# A nanobody against thiamine biosynthesis protein ThiS

The binder covers a largely hydrophobic stretch of beta strands on the thiamine biosynthesis protein ThiS, along with neighbouring loops and a glycine-rich tail. All structures and outcomes here come from computation, and none has been measured in the lab.

Target sequence: MNIKVNGEQKNYKEILTVTELLKAEDVEMPDMVSVQLNGEFLERDSFSEIKLKDNDEVDFLYFMGGGSIGF

Starting nanobody: QVKLQESGGGLVQPGESLTLSCAVSVRNFLILSVGWYRQAPGKQREMVASIYFDGSTNYLDSVKGRFTVSRDNTKNTVKLQMNSLKPEDTAIYYCNAGAIGYRYSEEYWGQGTQVTVSS

Here is the predicted structure of the unmutated complex.
């Protein structure tokens, strides 16, 4: 399975769910991350059910404001 | 998709208080933090206060002890309590957040709410 993760080409031997991809990519704060699949933000309840397919594009994003002072 | 809407601005005298509200409308995001900024005419926009998902806060030094930021997770609102207002606090106040990614980011700003402290 060939997909893009954060713009980088990745090759996986198995078909992964979104939840499994978060683990395989060692994503920071996986309980807080937002997942964009082919331009659409996914509901978190669907992460364990959505199976990725060839040529999918996945981006990880965090919803944050207020600058960086102190954190 | 994502909307931030400020309210609660107005005209007050020095020493008075105002409470600003930021209504956050977002789908399929968990909110890690929201920030309050202000911009006076001819000045750069500056961060005033921020609040994070764990309740931790940061303040601009000049407003510490006078301003308090809080969030109501049940209503997706963030409030800025402004006490002991001074003429130098006069500005348009904005709430802000963004979707911060590895290869791109998108910032969201409200329309702003005017706060005027007349001497």
């Amino acid at each position: 399975m060939n997909i893009k993760v954060n713009g980088e080409q990745k090759n996986y031997k198995e078909i992964l769910t979104v939840t499994e991809l978060l683990k395989a990519e060692d994503v920071e704060m996986p309980d807080m991350v937002s997942v964009q699949l082919n331009g659409e933000f996914l509901e978190r309840d669907s992460f364990s059910e959505i199976k990725l397919k060839d040529n999918d594009e996945v981006d990880f994003l965090y919803f944050m404001g207020g600058g960086s002072i102190g954190f | 998709q994502v909307k931030l809407q400020e309210s609660g601005g107005g005209l007050v005298q020095p020493g008075e208080s105002l409470t600003l509200s930021c209504a956050v409308s977002v789908r399929n995001f968990l909110i890690l933090s929201v920030g309050w900024y202000r911009q006076a005419p001819g000045k750069q926009r500056e961060m005033v206060a921020s609040i994070y998902f764990d309740g931790s806060t940061n303040y601009l030094d000049s407003v510490k002890g006078r301003f308090t930021v809080s969030r109501d997770n049940t209503k997706n609102t963030v409030k800025l309590q402004m006490n002991s207002l001074k003429p130098e606090d006069t500005a348009i106040y904005y709430c802000n957040a963004g979707a911060i990614g590895y290869r791109y980011s998108e910032e969201y700003w409200g329309q702003g709410t005017q706060v005027t402290v007349s001497s």

Residues are numbered sequentially along each chain, not by an antibody scheme. In the starting model, the binder's CDR1 and CDR3 loops make backbone hydrogen bonds along target Tyr62 to Gly65, and a cluster of binder side chains surrounds target Phe63. Each variant carries swaps in the binder and is compared with the template, the best design so far.

## CDR1 and CDR3 along the target's last strand

Here's what L30I with N96Y does to this binder: it sharply lowers predicted affinity. Leu30 in CDR1 rests against target Met32 and Arg44, while Asn96 in CDR3 only grazes target Gly65 and Gly66. A tyrosine may crowd that tail, but the variant cannot be placed reliably, so its contacts are unknown.

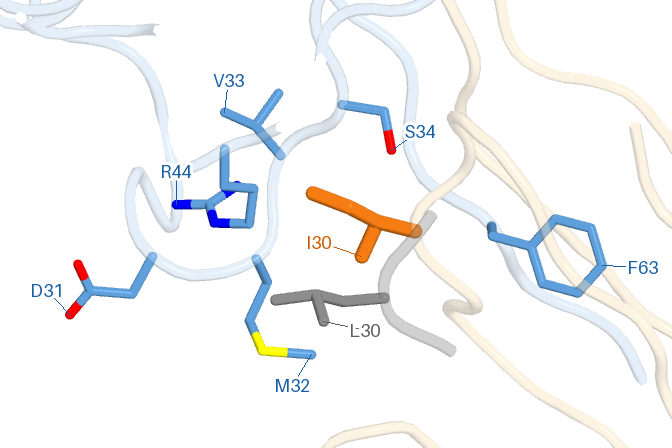
L30I on the template's pose, with the old side chain gray, the new one orange, and target residues including Met32 and Arg44 blue. Here and below, any dashes link polar atoms that lie close in one sampled model; only those that persist from model to model count as bonds in the text.

In simulations of the complex, the S33T, I100G variant binds far less favorably than the template. Binder Ser33 hydrogen-bonds to target Gly65, and binder Ile100 pairs with the backbone of target Tyr62 while covering Met64. No dependable pose emerges. Glycine removes that cover and may loosen CDR3, though threonine's extra methyl could also interfere.

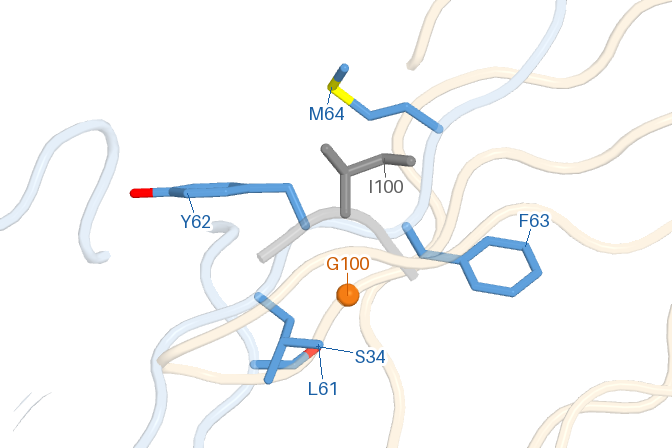
I100G on the template's pose, near target Tyr62 and Met64.

Together, R27L, L30E, S50R and R103Y are expected to lower affinity greatly. The template's Arg103 forms a salt bridge with target Asp59, which tyrosine cannot reproduce. The other swaps remove a positive charge near target Glu43 and put charges beside target Met32 and Gly66. Without a trustworthy pose, no single cause stands out.

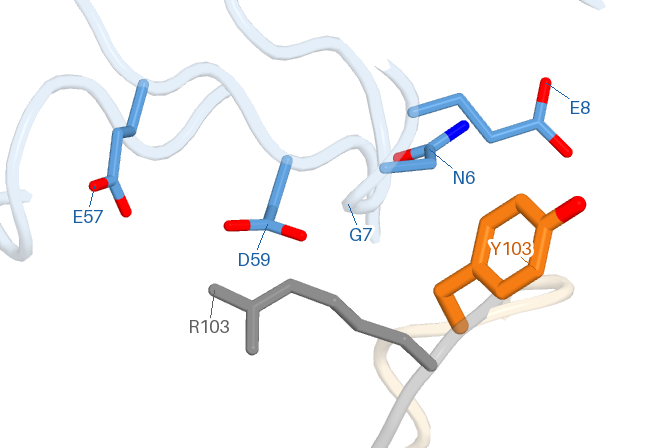
R103Y on the template's pose, near target Asn6 and Asp59.

Flagging L30F with I100G: probably much looser than the template, by prediction. The binding geometry is unresolved. Glycine again strips away the side chain lying on target Met64, and a rigid ring may fit less well than leucine against target Met32 and Arg44.

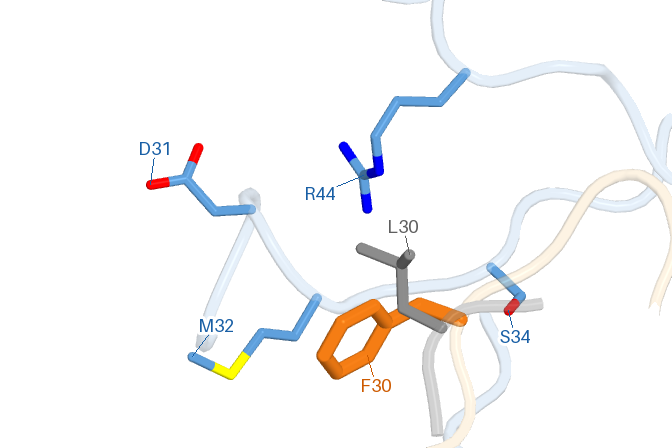
L30F beside target Met32 and Arg44.

## The face around target Phe41 and Phe63

With F29R, L30I, T57A and Y102H, the modelled complex seems far more loosely bound. Binder Phe29 sits against target Ser34, Phe41 and Phe63, where arginine would plausibly bury a charge. Histidine offers less surface than Tyr102 to target Asn6 and Phe60, and binder Thr57 has no lasting contact to lose. The new arrangement is uncertain.

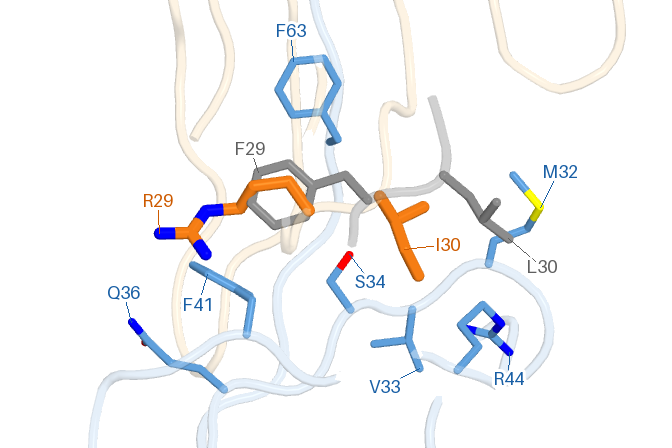
L30I and F29R on the template's pose, near target Met32, Phe41 and Phe63.

Here's what F29V with S56E does: predicted affinity falls steeply, and no clear pose remains. Binder Ser56 has no steady partner on the target, which points tentatively to position 29. Valine is hydrophobic but probably too short to span target Phe41 and Phe63 as the ring does.

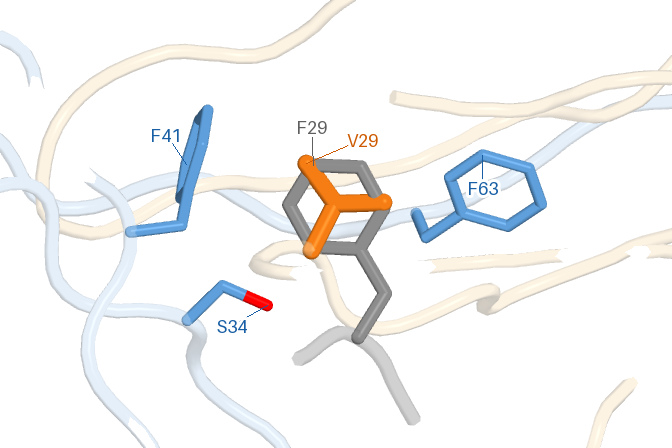
F29V on the template's pose, near target Ser34, Phe41 and Phe63.

In simulations, the F53L, A97T, I100N, Y104W variant binds much less favorably than the template. The original residues touch target Met32, Phe63, Met64 and Leu61, respectively, and binder Tyr104 also hydrogen-bonds to target Gln36. The new contacts cannot be read, but threonine and asparagine would bring polar groups onto nonpolar surface.

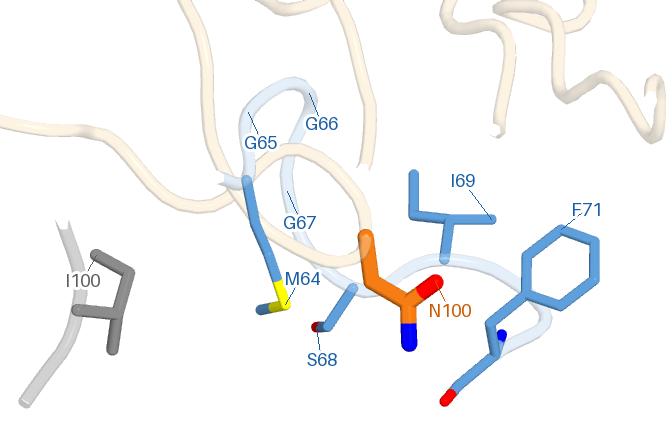
I100N on the template's pose, near target Met64, Ile69 and Phe71.

The combination F29Y, F53V, I100L and R103L is expected to weaken binding severely. Even the conservative swaps add a hydroxyl near target Phe41 and Phe63 and reshape the side chains facing target Met32 and Met64. Leucine at 103 also cannot pair with target Asp59. Any of these could contribute, as the model finds no convincing placement.

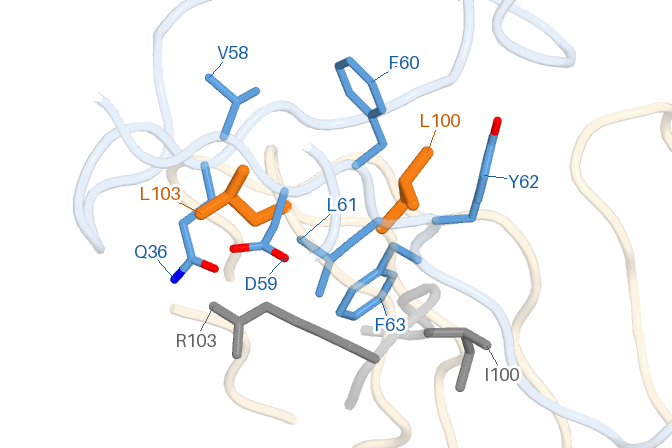
I100L and R103L on the template's pose, near target Asp59 and Tyr62.

Flagging N28F with R103K: probably tighter than the template, according to the model. Binder Asn28 hydrogen-bonds to the backbone of target Phe41 and lies along Phe41, Leu42 and Glu43. Phe28 keeps those neighbours, presumably covering them more fully, and has a backbone hydrogen bond to target Ser34 in place of the old bond.

Binder Lys103 holds no steady contact, so the salt bridge to target Asp59 disappears, as does the bond from binder Tyr104 to target Gln36. The contacts suggest a benefit at position 28, but neither swap is tested alone. This variant replaces the starting design as the template.

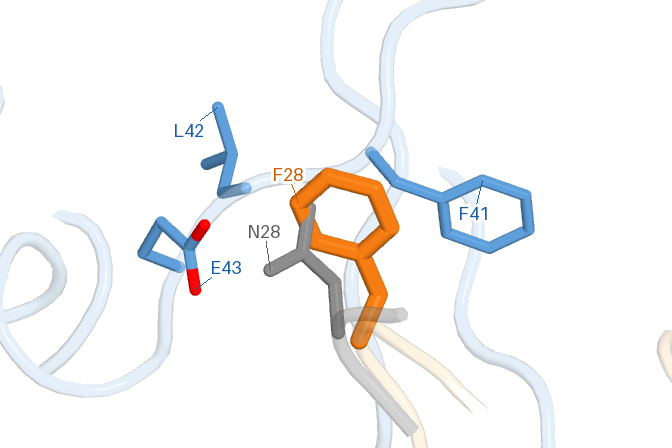
N28F beside target Phe41, Leu42 and Glu43.

## The target's methionines and tail

With V26L, L30I, L32R and A97E, the predicted complex seems much more loosely bound, and its geometry is unsettled. Binder Leu32 nestles among target Met29, Met32, Tyr62 and Met64, while binder Val26 and Ala97 flank target Phe63. Charges at 32 and 97 would probably have to shed water with little compensation in this hydrophobic centre.

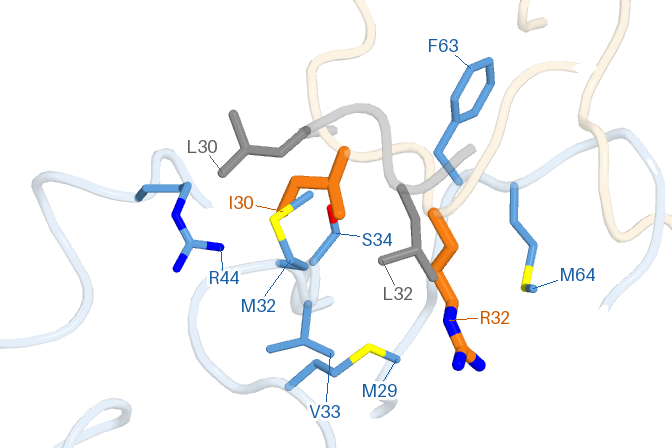
L32R and L30I on the template's pose, near target Met29, Met32 and Met64.

Here's what Y52R with Y104E does: it cuts computed affinity heavily. Tyr52 in CDR2 just brushes target Ser68, and Tyr104 in CDR3 leans on target Leu61. Both rings give way to charged side chains, and glutamate seems a poor partner for leucine, although there is no reliable structure to check.

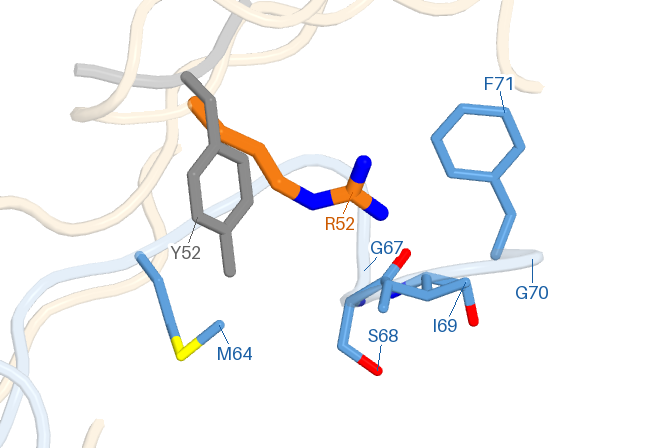
Y52R on the template's pose, near target Met64, Ser68 and Ile69.

In simulations, the Y52W, F53I, A99Y, K103R variant binds far more favorably than the template. Binder Trp52 reaches target Met64 and Ile69, where tyrosine only skimmed the tail. Binder Tyr99 settles against target Phe63, which alanine hardly reached. The smaller Ile53 keeps target Met32 but lets go of Met29, and the restored Arg103 meets target Asn6 and Gly7 and renews the Asp59 salt bridge.

Elsewhere, binder Phe29 gains target Leu61, and binder Asn96 and Tyr104 hydrogen-bond to the target's Gly66 backbone and Gln36, respectively. Broader aromatic coverage and the recovered charge pair may both help. All four swaps carry forward into the new template.

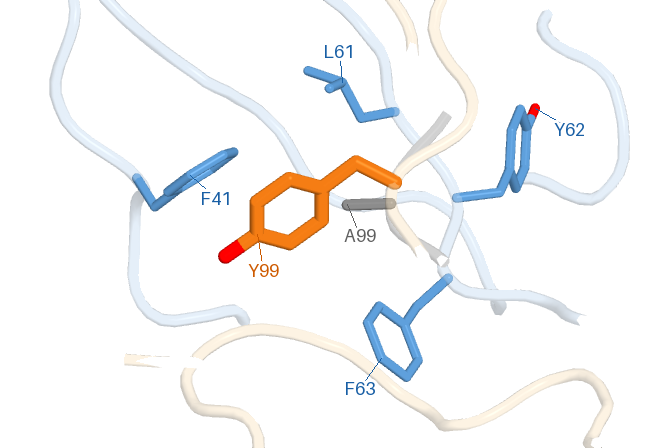
A99Y beside target Phe41, Leu61, Tyr62 and Phe63.

S50T with I100E is expected to lower affinity for the target. Binder Thr50 adds a hydrogen bond to the backbone of target Gly66. Binder Glu100 keeps the backbone pairing with target Tyr62 and still touches Met64, but loses the isoleucine's contact with target Phe71. Binder Trp52 also comes off target Met64. The lost hydrophobic contact seems to outweigh the added bond.

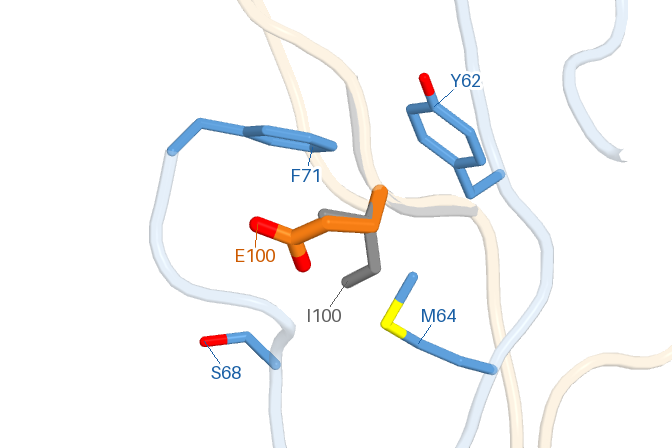
I100E beside target Tyr62, Met64 and Phe71.

Flagging F29S, V34H, I100Y and Y102T: the prediction is for much looser binding than the template's. Binder Phe29 now touches target Leu61 and Tyr62 as well as Ser34, Phe41 and Phe63, a space serine is unlikely to fill. The other swaps add bulk near target Gly65 and Met64 and remove a ring from target Phe60. No credible pose is available to separate these effects.

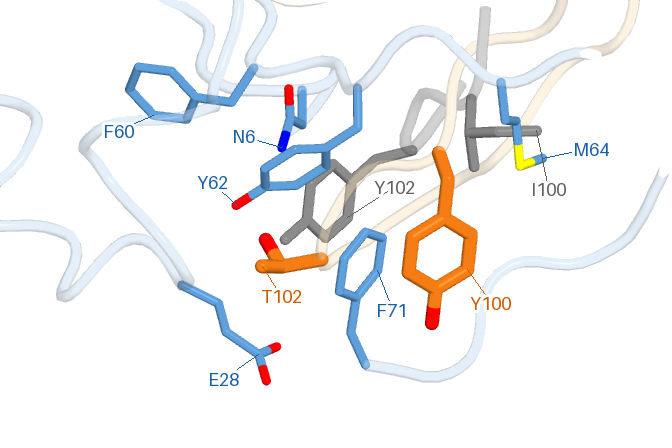
I100Y and Y102T near target Asn6, Phe60, Tyr62 and Met64.

## The central strand and its flanks

With F28N and Y99A, the modelled complex seems far more loosely bound. Both swaps restore starting residues. Binder Asn28 regains its bond to the backbone of target Phe41, but Ala99 scarcely reaches target Phe63. Binder Phe29 loses target Leu61 and Tyr62, and binder Asn96 loses its bond to target Gly66. New contacts from binder Leu32 and Tyr108 to target Phe63 apparently do not compensate, so at least one of the removed rings appears important.

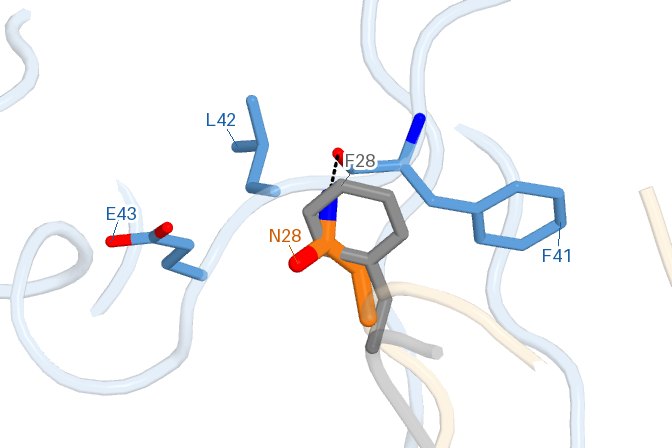
F28N beside target Phe41, Leu42 and Glu43.

Here's what G98P with Y104W does: predicted affinity drops a long way. Binder Gly98 pairs backbone to backbone with target Met64, and proline, which restricts the backbone and lacks an amide hydrogen, could disrupt that. Tryptophan also lacks the hydroxyl that probably links binder Tyr104 to target Gln36. The pose is too doubtful to confirm either idea.

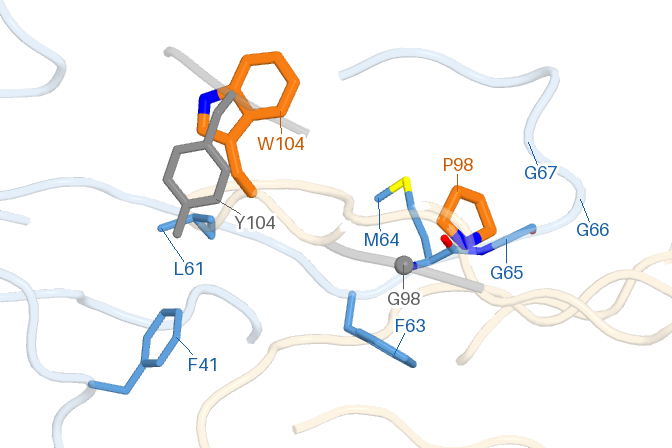
Y104W and G98P on the template's pose, near target Leu61, Phe63 and Met64.

In simulations, the F28R, G98Y, Y99A, I100V variant binds much less favorably than the template and has no well-defined position. It gives up rings facing target Phe41 and Phe63 and shortens the side chain reaching target Phe71. Tyrosine at 98 may also crowd the backbone pairing with target Met64.

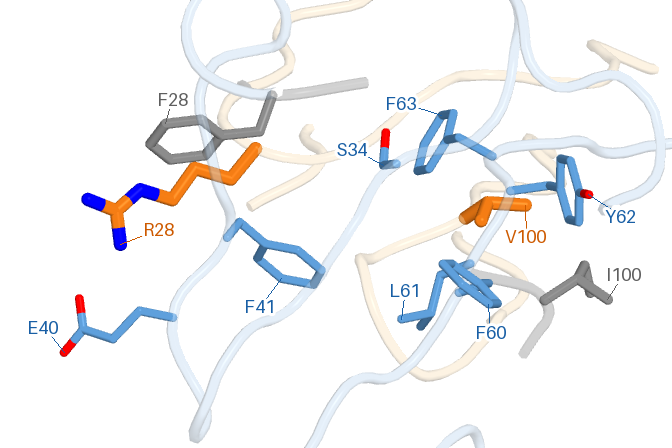
F28R and I100V on the template's pose, near target Phe41, Tyr62 and Phe63.

V34L with I53R is expected to lower affinity substantially. Binder Leu34 still only skims target Gly65 and Gly66, and Arg53 still touches target Met32, so the local contacts do not explain the drop. Binder Phe29 loses target Leu61 and Tyr62, and binder Asn96 loses its bond to target Gly66, which may reflect a wider shift in fit.

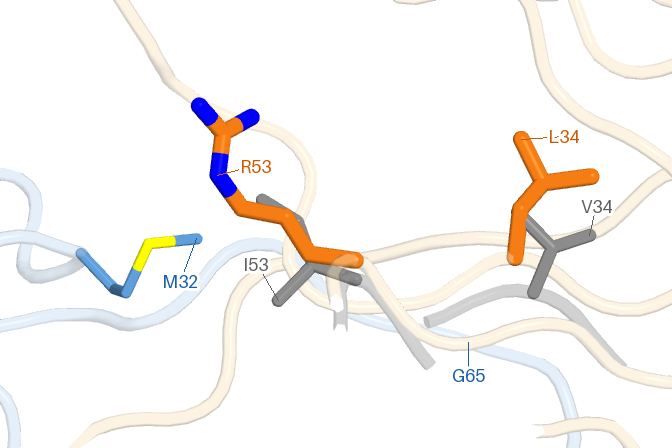
I53R and V34L near target Met32 and Gly65.

Flagging F28G, W52Y, N58S and Y99A: probably far looser than the template in the model, with no settled pose. Binder Asn58 has no persistent target contact. The other swaps remove or shrink the rings against target Phe41, Ile69 and Phe63, which is the likelier cost.

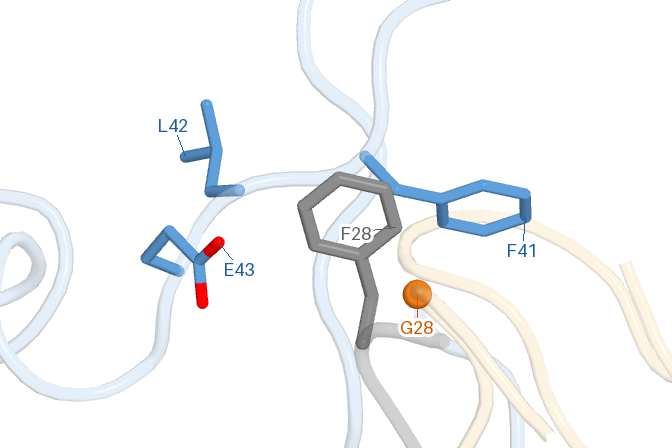
F28G on the template's pose, near target Phe41, Leu42 and Glu43.

## The whole interface

The best design overall is the template carrying N28F, Y52W, F53I and A99Y, with position 103 back at its original arginine. It is predicted to bind far better than the starting nanobody, and its interface is modelled with confidence.

Final sequence: QVKLQESGGGLVQPGESLTLSCAVSVRFFLILSVGWYRQAPGKQREMVASIWIDGSTNYLDSVKGRFTVSRDNTKNTVKLQMNSLKPEDTAIYYCNAGYIGYRYSEEYWGQGTQVTVSS

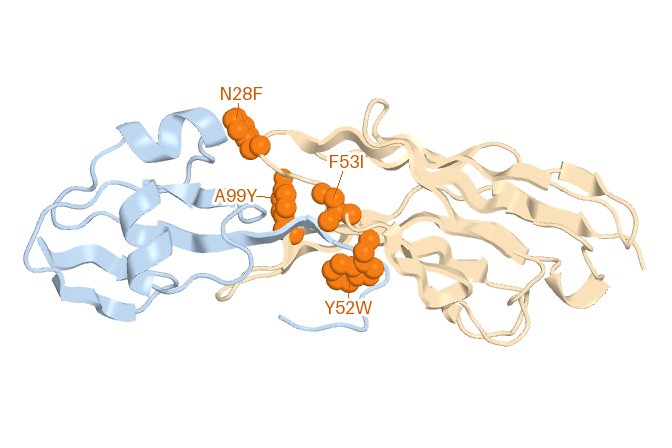
The final complex, with the target pale blue, the binder pale orange, and side chains that differ from the start as orange spheres.

The predictions favor a binder that holds the backbone of target Tyr62 to Gly65 through its own Leu32, Ser33, Gly98 and Ile100, and surrounds that pairing with hydrophobic side chains. The favored set includes binder Phe29 and Tyr99 against target Phe63, binder Phe28 along target Phe41 to Glu43, and binder Trp52 over target Met64 and Ile69. Aliphatic residues at binder positions 30, 32, 53 and 100 meet the target's methionines. Around this core, binder Arg27, Arg103 and Tyr104 make polar links to target Glu43, Asp59 and Gln36, respectively, though one variant improves without the last two.

The predictions disfavor variants that shrink the aromatic residues at 28, 29, 52 or 99, put charge at 29, 32, 53, 97 or 100, or replace Gly98 with proline or a bulky side chain. Every variant changes at least two residues, so these preferences are firmer for the combinations than for any single position.